Nanobody replacements against a CENP-V/GFA domain-containing protein

The starting design is a nanobody that rests all three of its binding loops (CDRs) on a CENP-V/GFA domain-containing protein from Pseudomonadota. The structures and changes in binding described here are all computed predictions, not measurements.

Target sequence: MQYKGSCHCGKLTFIAQGELTEALSCNCSICQKKGSLLWFLPQSEVEITVEDDTQATYQFNKHVIEHHFCKVCGIHPYAMGVDPQGNTICAINVRCIDDLELESIKINHFDGRSV

Starting nanobody: QVQLQESGGGLVMTGGSLRLSCAVSGRVRSVAIVAWFRQAPGKEREFVSGMDFILHTIYSADSVKDRFTISRDKTKNTVYLQMNSLKPEDTAVYYCAARRRPLYVNIEDEEDYDYWGQGTQVTVSS

Computed backbone of the complex, before any changes:
């Protein structure tokens, strides 16, 4: 199934290919502030388009996760990380997916406050 | 915060099967990965198989991937290791370990596991 989304102003867009039946709600320090609901899939299944060089990246700690956001509207549509085998994986903020009915998705709660 | 209790070890003949259980209790929602490690006498502890609860993926060492299957009963918060076609080389203490960090850590690196069980002995006889 193909899903399209963007930041609010449209300058960061993505096309993600996969099965979206559930998303992760994490309460770690950054996730709590962002309010993101995360859908993880291989980077190869995600096509990202950045207009006018508007993507900025925030990293903290050991550079484990690249938190990408739009410099114009401030929205965080996706982040990049690495799976347990070292492969690049994308975390899509499903709140940024066009026309998605969030009630159709199971929300799994993960307690990330201690990580 | 998180407690792990292994069970199911024992003595079995070559070619036999055992199922190990790892009961997870406490703050189970903070656990991203559960894995089995083993340590034979005189050897370093090595990764056997692990399950990533966030990505819904399973990882197994090449030496066991055709014989061992990891699974989870979420209602019981229990992770199982089904060990088939056992060999004398599988003789070891098997440990269950749990990790909170979900990403960018090699699943095989024991140093990144926060909680460990006491271990259960598996002995495979000729």
């Amino acid at each position: 199934m193909q899903y399209k989304g963007s930041c609010h102003c449209g300058k960061l867009t993505f096309i993600a290919q996969g099965e979206l039946t559930e998303a992760l709600s994490c309460n770690c320090s950054i996730c709590q502030k962002k309010g993101s609901l995360l859908w993880f899939l291989p980077q190869s299944e995600v096509e990202i388009t950045v207009e006018d060089d508007t993507q900025a990246t925030y990293q903290f700690n050991k550079h484990v996760i690249e938190h990408h956001f739009c410099k114009v509207c401030g929205i965080h549509p996706y982040a990049m990380g690495v799976d347990p085998q070292g492969n690049t994986i994308c975390a899509i903020n499903v709140r940024c997916i066009d026309d998605l009915e969030l009630e159709s998705i199971k929300i799994n709660h993960f307690d990330g406050r201690s990580v | 915060q998180v407690q792990l209790q292994e069970s199911g070890g024992g003595l079995v003949m070559t070619g036999g099967s055992l199922r190990l259980s790892c009961a997870v209790s406490g703050r189970v929602r903070s656990v991203a990965i559960v894995a089995w490690f083993r340590q034979a006498p005189g050897k370093e502890r090595e990764f056997v198989s692990g399950m990533d609860f966030i990505l819904h993926t399973i990882y197994s060492a090449d030496s066991v991937k055709d014989r061992f299957t990891i699974s989870r009963d979420k209602t019981k918060n229990t992770v199982y290791l089904q060990m088939n076609s056992l060999k004398p080389e599988d003789t070891a203490v098997y440990y269950c370990a749990a990790r909170r960090r979900p990403l960018y850590v090699n699943i095989e690196d024991e140093e990144d596991y926060d909680y460990w069980g006491q271990g259960t002995q598996v002995t495979v006889s000729s």

Numbering is sequential along each chain and follows no antibody scheme. In CDR1, Arg27 forms a salt bridge and Arg29 a backbone hydrogen bond with target Asp111. In CDR2, Ile54 and Leu55 cover a hydrophobic patch on the target's strands, made of Leu24, Phe40, Ile89 and Phe110. CDR3 reaches the target's loops at Ile65, Pro84 and Ser114. Each variant is made from and compared with the baseline, the best design so far, and all replacements are in the nanobody.

What does P102F do in CDR3?

Prediction: It ranks better and becomes the baseline. Pro102 has no lasting contact, whereas Phe102 lies against target Phe40. Nanobody Tyr104 also gains a hydrogen bond to the backbone of target Val64 and contacts with target Ile65 and Gly81, so the benefit may combine aromatic packing with a better-seated loop.

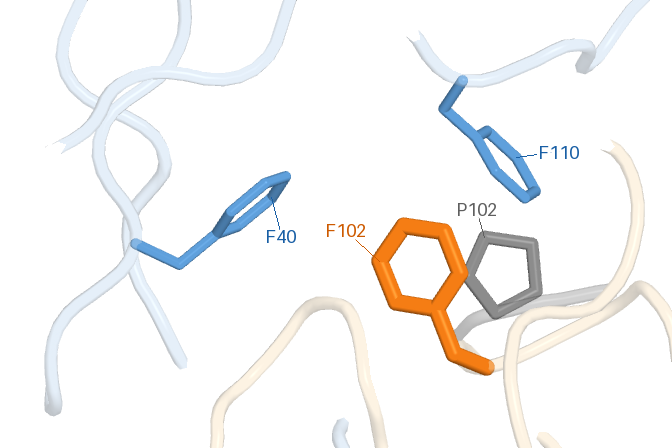
P102F near target Phe40 and Phe110, with the old side chain gray, the new one orange and target residues blue. Here and below, any dashes link polar atoms that lie close in one sampled model; the discussion ignores those that don't recur across predictions.

How does A32Y/Y104I, spanning CDR1 and CDR3, fare?

Prediction: It ranks far worse and is dropped. In the baseline, Ala32 sits against target Phe110, while Tyr104 is anchored among target Val64, Ile65, Gly81 and Val82. The variant cannot be placed reliably on the target, so its contacts are unknown, and neither replacement can be singled out.

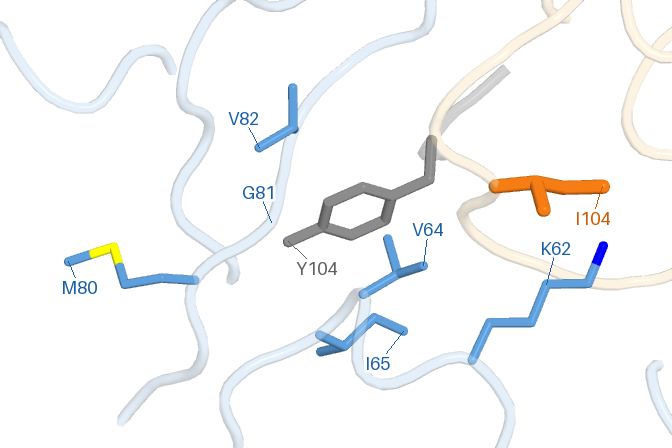
Y104I among target Val64, Ile65, Gly81 and Val82.

What follows from R99I, at the start of CDR3?

Prediction: Binding is predicted to strengthen, and Ile99 is kept. Arg99 only grazes target Pro84, and Ile99 has no stable target contact, yet nanobody Ile33 and Val105 now close onto that proline. The effect is probably indirect, through the way the loops settle.

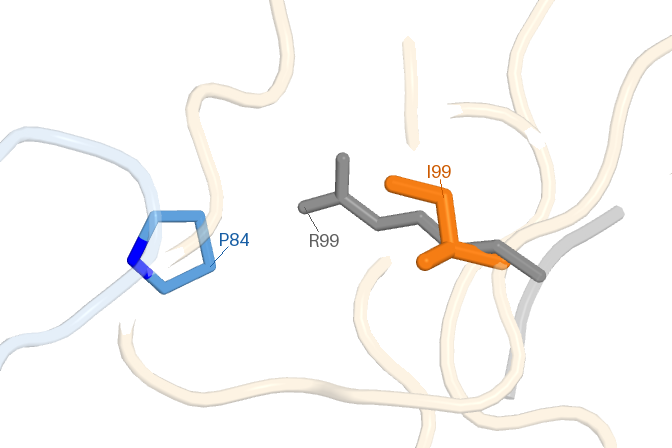
R99I beside target Pro84.

What if CDR3 takes R100V/E111D?

Prediction: The pair is predicted to be harmful and is not kept. Arg100 brushes target Phe110, Ser114 and Val115, and the shorter valine no longer reaches the serine. Nanobody position 111 makes no persistent contact as either acid.

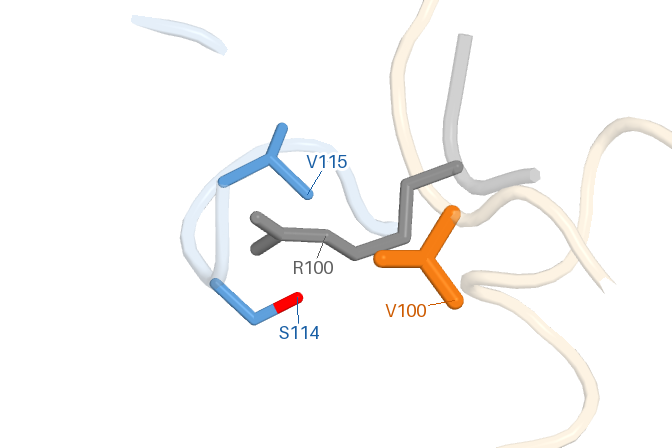
R100V near target Ser114 and Val115.

And the combination R100V/E108D?

Prediction: It ranks worse, so the baseline stands. Val100 retains only a faint touch on target Phe110, and nanobody Val105 leaves target Pro84. Neither Glu108 nor Asp108 engages the target steadily. Suspicion falls on the valine that both pairs share.

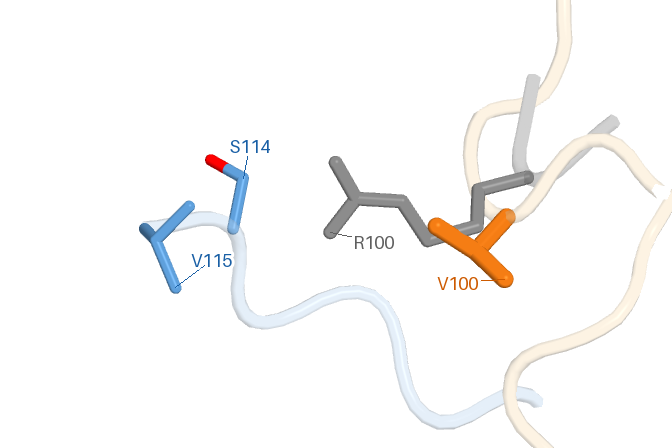
R100V from this pair, with target Ser114 and Val115.

What does R100V do alone?

Prediction: It is predicted to weaken binding and is set aside. Val100 still skims target Phe110 and Val115 but misses Ser114. This replacement could account for both paired results, and it suggests that reach matters even at a lightly touching position.

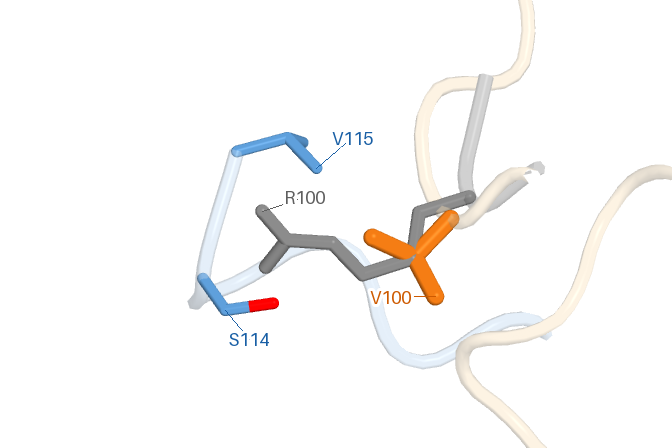
R100V alone, beside target Ser114 and Val115.

How does R100F compare?

Prediction: It is predicted to be harmless but brings no gain, so Arg100 stays. Phenylalanine keeps the light contacts with target Phe110, Ser114 and Val115. A large side chain therefore seems more important here than a positive charge.

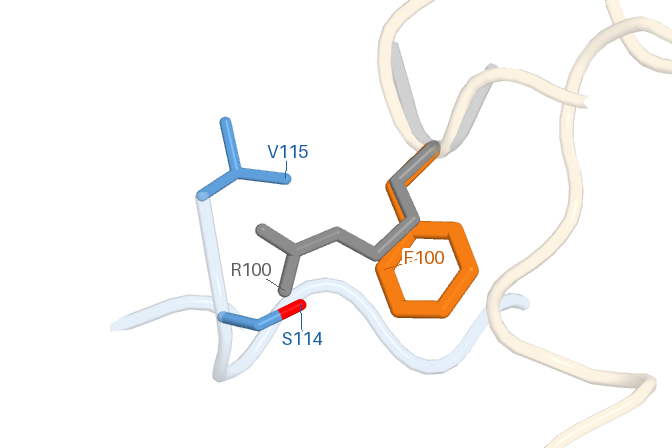
R100F beside target Ser114 and Val115.

What about E108D by itself?

Prediction: The ranking is essentially unchanged, and Glu108 remains. Both acids carry the same charge, and neither holds on to the target. Nanobody Arg101 loses its contact with target Val115 at no evident cost.

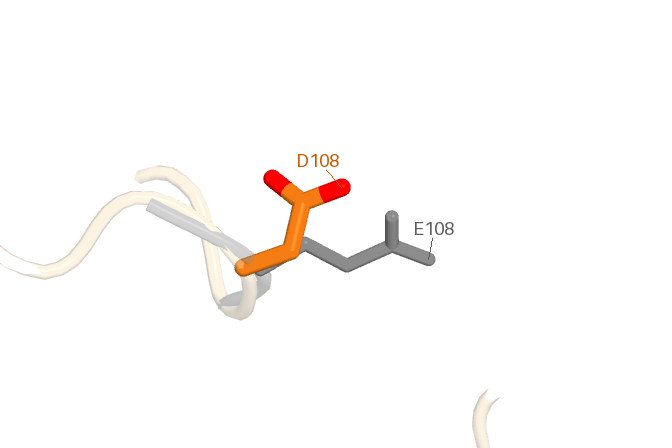
E108D, with no target residue near enough to draw.

What happens with Y104L in the middle of CDR3?

Prediction: Binding is predicted to weaken sharply, and Tyr104 is retained. Tyrosine hydrogen-bonds to the backbone of target Val64, pairs its own backbone with target Val82, and lies against both along with target Ile65 and Gly81. Leucine keeps only a nonpolar contact with Val64. Lacking the ring and hydroxyl, it apparently cannot bridge this target loop and strand, which may also bear on A32Y/Y104I.

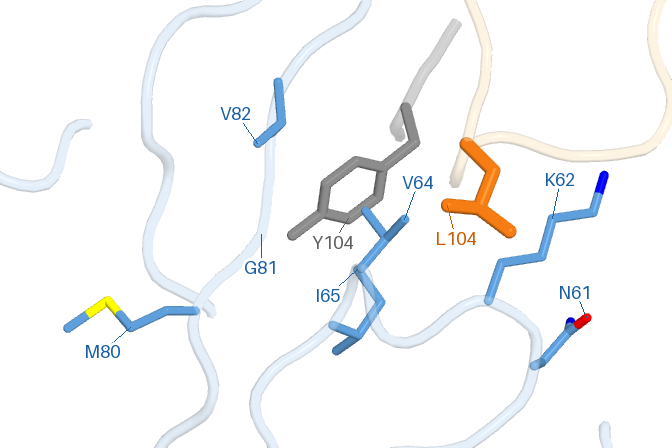
Y104L among target Val64, Ile65, Gly81 and Val82.

What is the effect of L103A next door?

Prediction: This variant ranks worse and is discarded. Alanine still meets target Ile65, as leucine does, but nanobody Tyr104 loses its contacts with target Ile65 and Gly81 and its backbone bond to target Val82. Leu103 may brace the tyrosine.

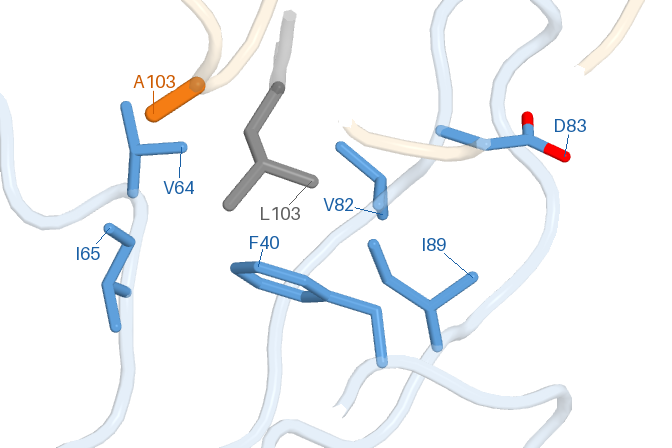
L103A near target Phe40, Ile65 and Val82.

Further along CDR3, what does I107W change?

Prediction: It ranks about level, leaving Ile107 in place. Tryptophan still rests on target Pro84, but isoleucine's backbone hydrogen bond to that residue goes, as does the contact of nanobody Tyr59 with target Gln85. The contacts do not show what offsets these losses.

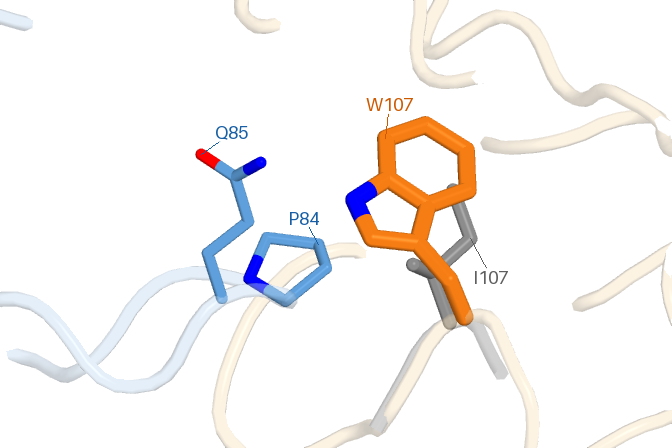
I107W beside target Pro84 and Gln85.

How does a ring fare at position 103, as L103F?

Prediction: It is predicted to be harmful, so Leu103 stays. Phenylalanine keeps target Ile65 and adds Phe40 and Ile89, but nanobody Tyr104 loses its hydrogen bond to target Val64 and its contact with target Gly81. Both a smaller and a larger neighbour disturb the tyrosine, suggesting that leucine's size suits the space.

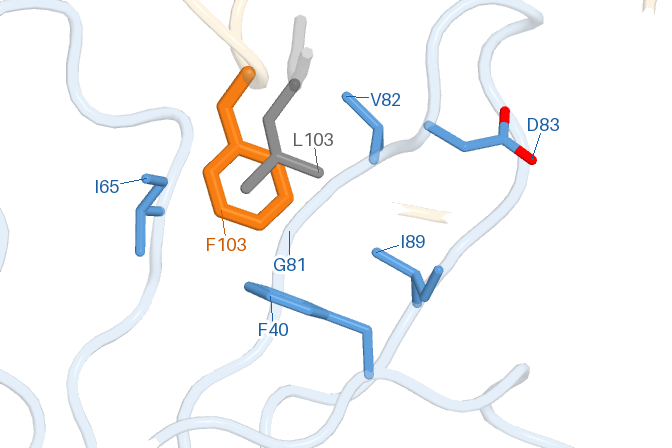
L103F near target Phe40, Ile65 and Ile89.

What comes of R101L in the same loop?

Prediction: It ranks worse and is not carried forward. Arginine and leucine both lie against target Val115, so the contacts do not explain the difference.

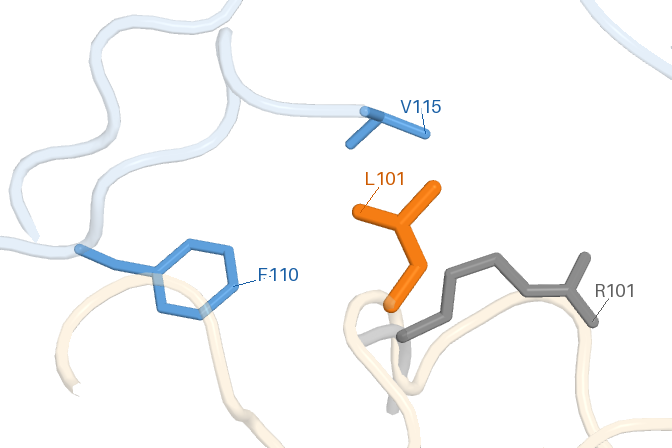
R101L near target Phe110 and Val115.

Over in CDR1, what does V31F do?

Prediction: It is predicted to weaken binding greatly and is dropped. Either side chain only grazes target Phe110. Nanobody Ser30 gains contact with that ring, but Arg29 loses its backbone hydrogen bond to target Asp111. The added bulk probably shifts CDR1.

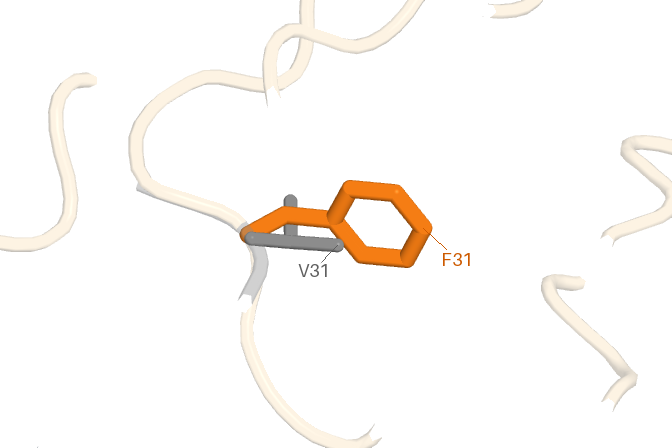
V31F, with no target residue close enough to show.

What about V31W/F102V, across CDR1 and CDR3?

Prediction: The pair ranks far worse, and the baseline holds. Before the change, Val31 brushes target Phe110 and Phe102 covers target Leu24 and Phe40; afterwards, no dependable bound arrangement emerges. Crowding in CDR1 and loss of the CDR3 ring could each contribute.

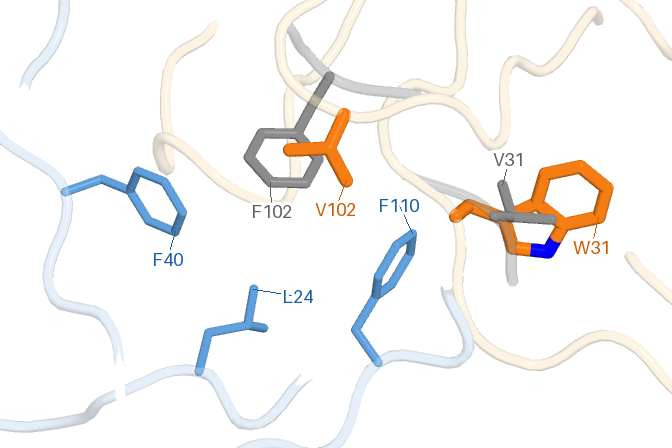
V31W/F102V laid onto the earlier design's pose, with target Leu24, Phe40 and Phe110.

What about R27T/L55M, across CDR1 and CDR2?

Prediction: The pair is predicted to be helpful and becomes the baseline. Thr27 gives up arginine's salt bridge to target Asp111 and lightly touches target Ser114. Met55 keeps target Phe40 and Ile89 while exchanging Asp83 for Leu41. Nanobody Arg100 settles against target Val115, and Phe102 against target Pro84 and Ile89. This comparison alone cannot divide the credit.

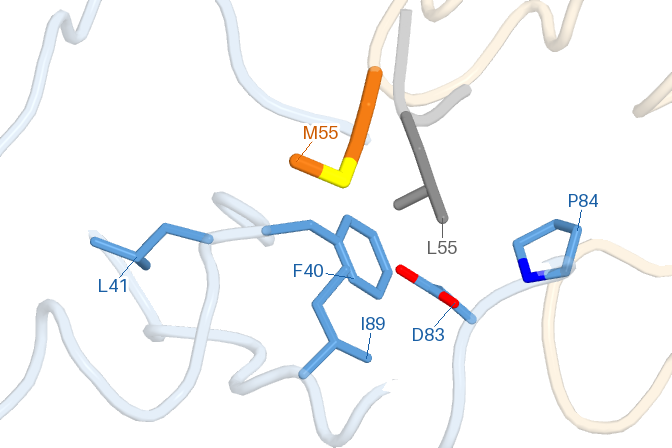
L55M among target Phe40, Leu41, Asp83 and Ile89.

What happens when M55L restores leucine while Thr27 stays?

Prediction: Binding is predicted to weaken, so Met55 is kept. Leucine returns from target Leu41 to Asp83, and nanobody Phe102 shifts from target Pro84 and Ile89 to Leu24 and Phe110. Methionine thus contributes in its own right, perhaps because its flexible, unbranched chain fits the hydrophobic patch better. The value of Thr27 remains unresolved.

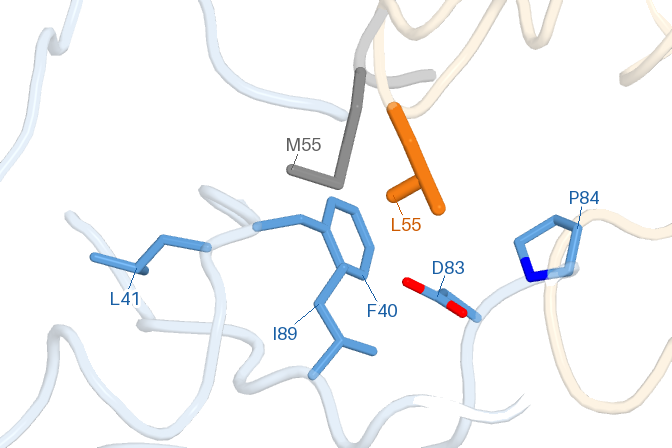
M55L among target Phe40, Leu41, Asp83 and Ile89.

How does methionine fare in CDR3, as F102M?

Prediction: It ranks far worse, and Phe102 stays. The ring rests on target Pro84 and Ile89, whereas the methionine variant has no trustworthy placement. Hydrophobic character alone appears insufficient, and a broad, rigid ring may be what seats this loop.

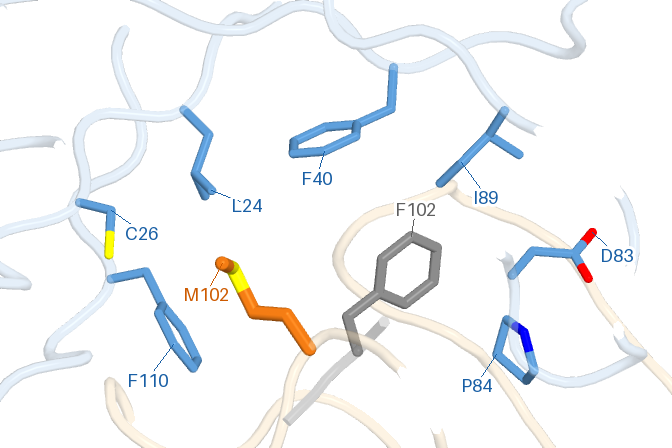
F102M near target Phe40, Pro84 and Ile89.

The best design overall carries R27T/L55M/R99I/P102F. It ranks far better than the start, and its interface is predicted with moderate confidence.

Final nanobody: QVQLQESGGGLVMTGGSLRLSCAVSGTVRSVAIVAWFRQAPGKEREFVSGMDFIMHTIYSADSVKDRFTISRDKTKNTVYLQMNSLKPEDTAVYYCAAIRRFLYVNIEDEEDYDYWGQGTQVTVSS

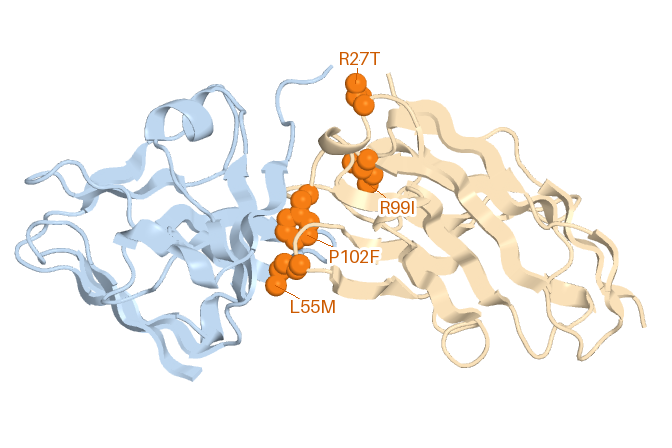
The final complex, with the target pale blue, the nanobody pale orange and side chains that differ from the start as orange spheres.

What does this target want from a binder?

The predictions favor hydrophobic cover over the target surface around Phe40, Pro84 and Ile89, supplied by Ile54, a flexible Met55 and an aromatic Phe102. They also favor Tyr104 hydrogen-bonded to the target backbone at Val64 and Val82, with a medium-sized Leu103 beside it. Isoleucine is preferred to arginine at nanobody position 99, apparently for indirect reasons. Position 100 does best with a large side chain, charged or not, and position 101 prefers arginine to leucine.

The predictions argue against an aliphatic residue at nanobody position 102 or 104, valine at 100, and a bulky ring at 31, where the backbone bond to target Asp111 seems at risk. The salt bridge to that aspartate appears dispensable, and positions 107 and 108 tolerate the replacements tried. Extra contacts are not favored when they come at the expense of Tyr104's hold on the target.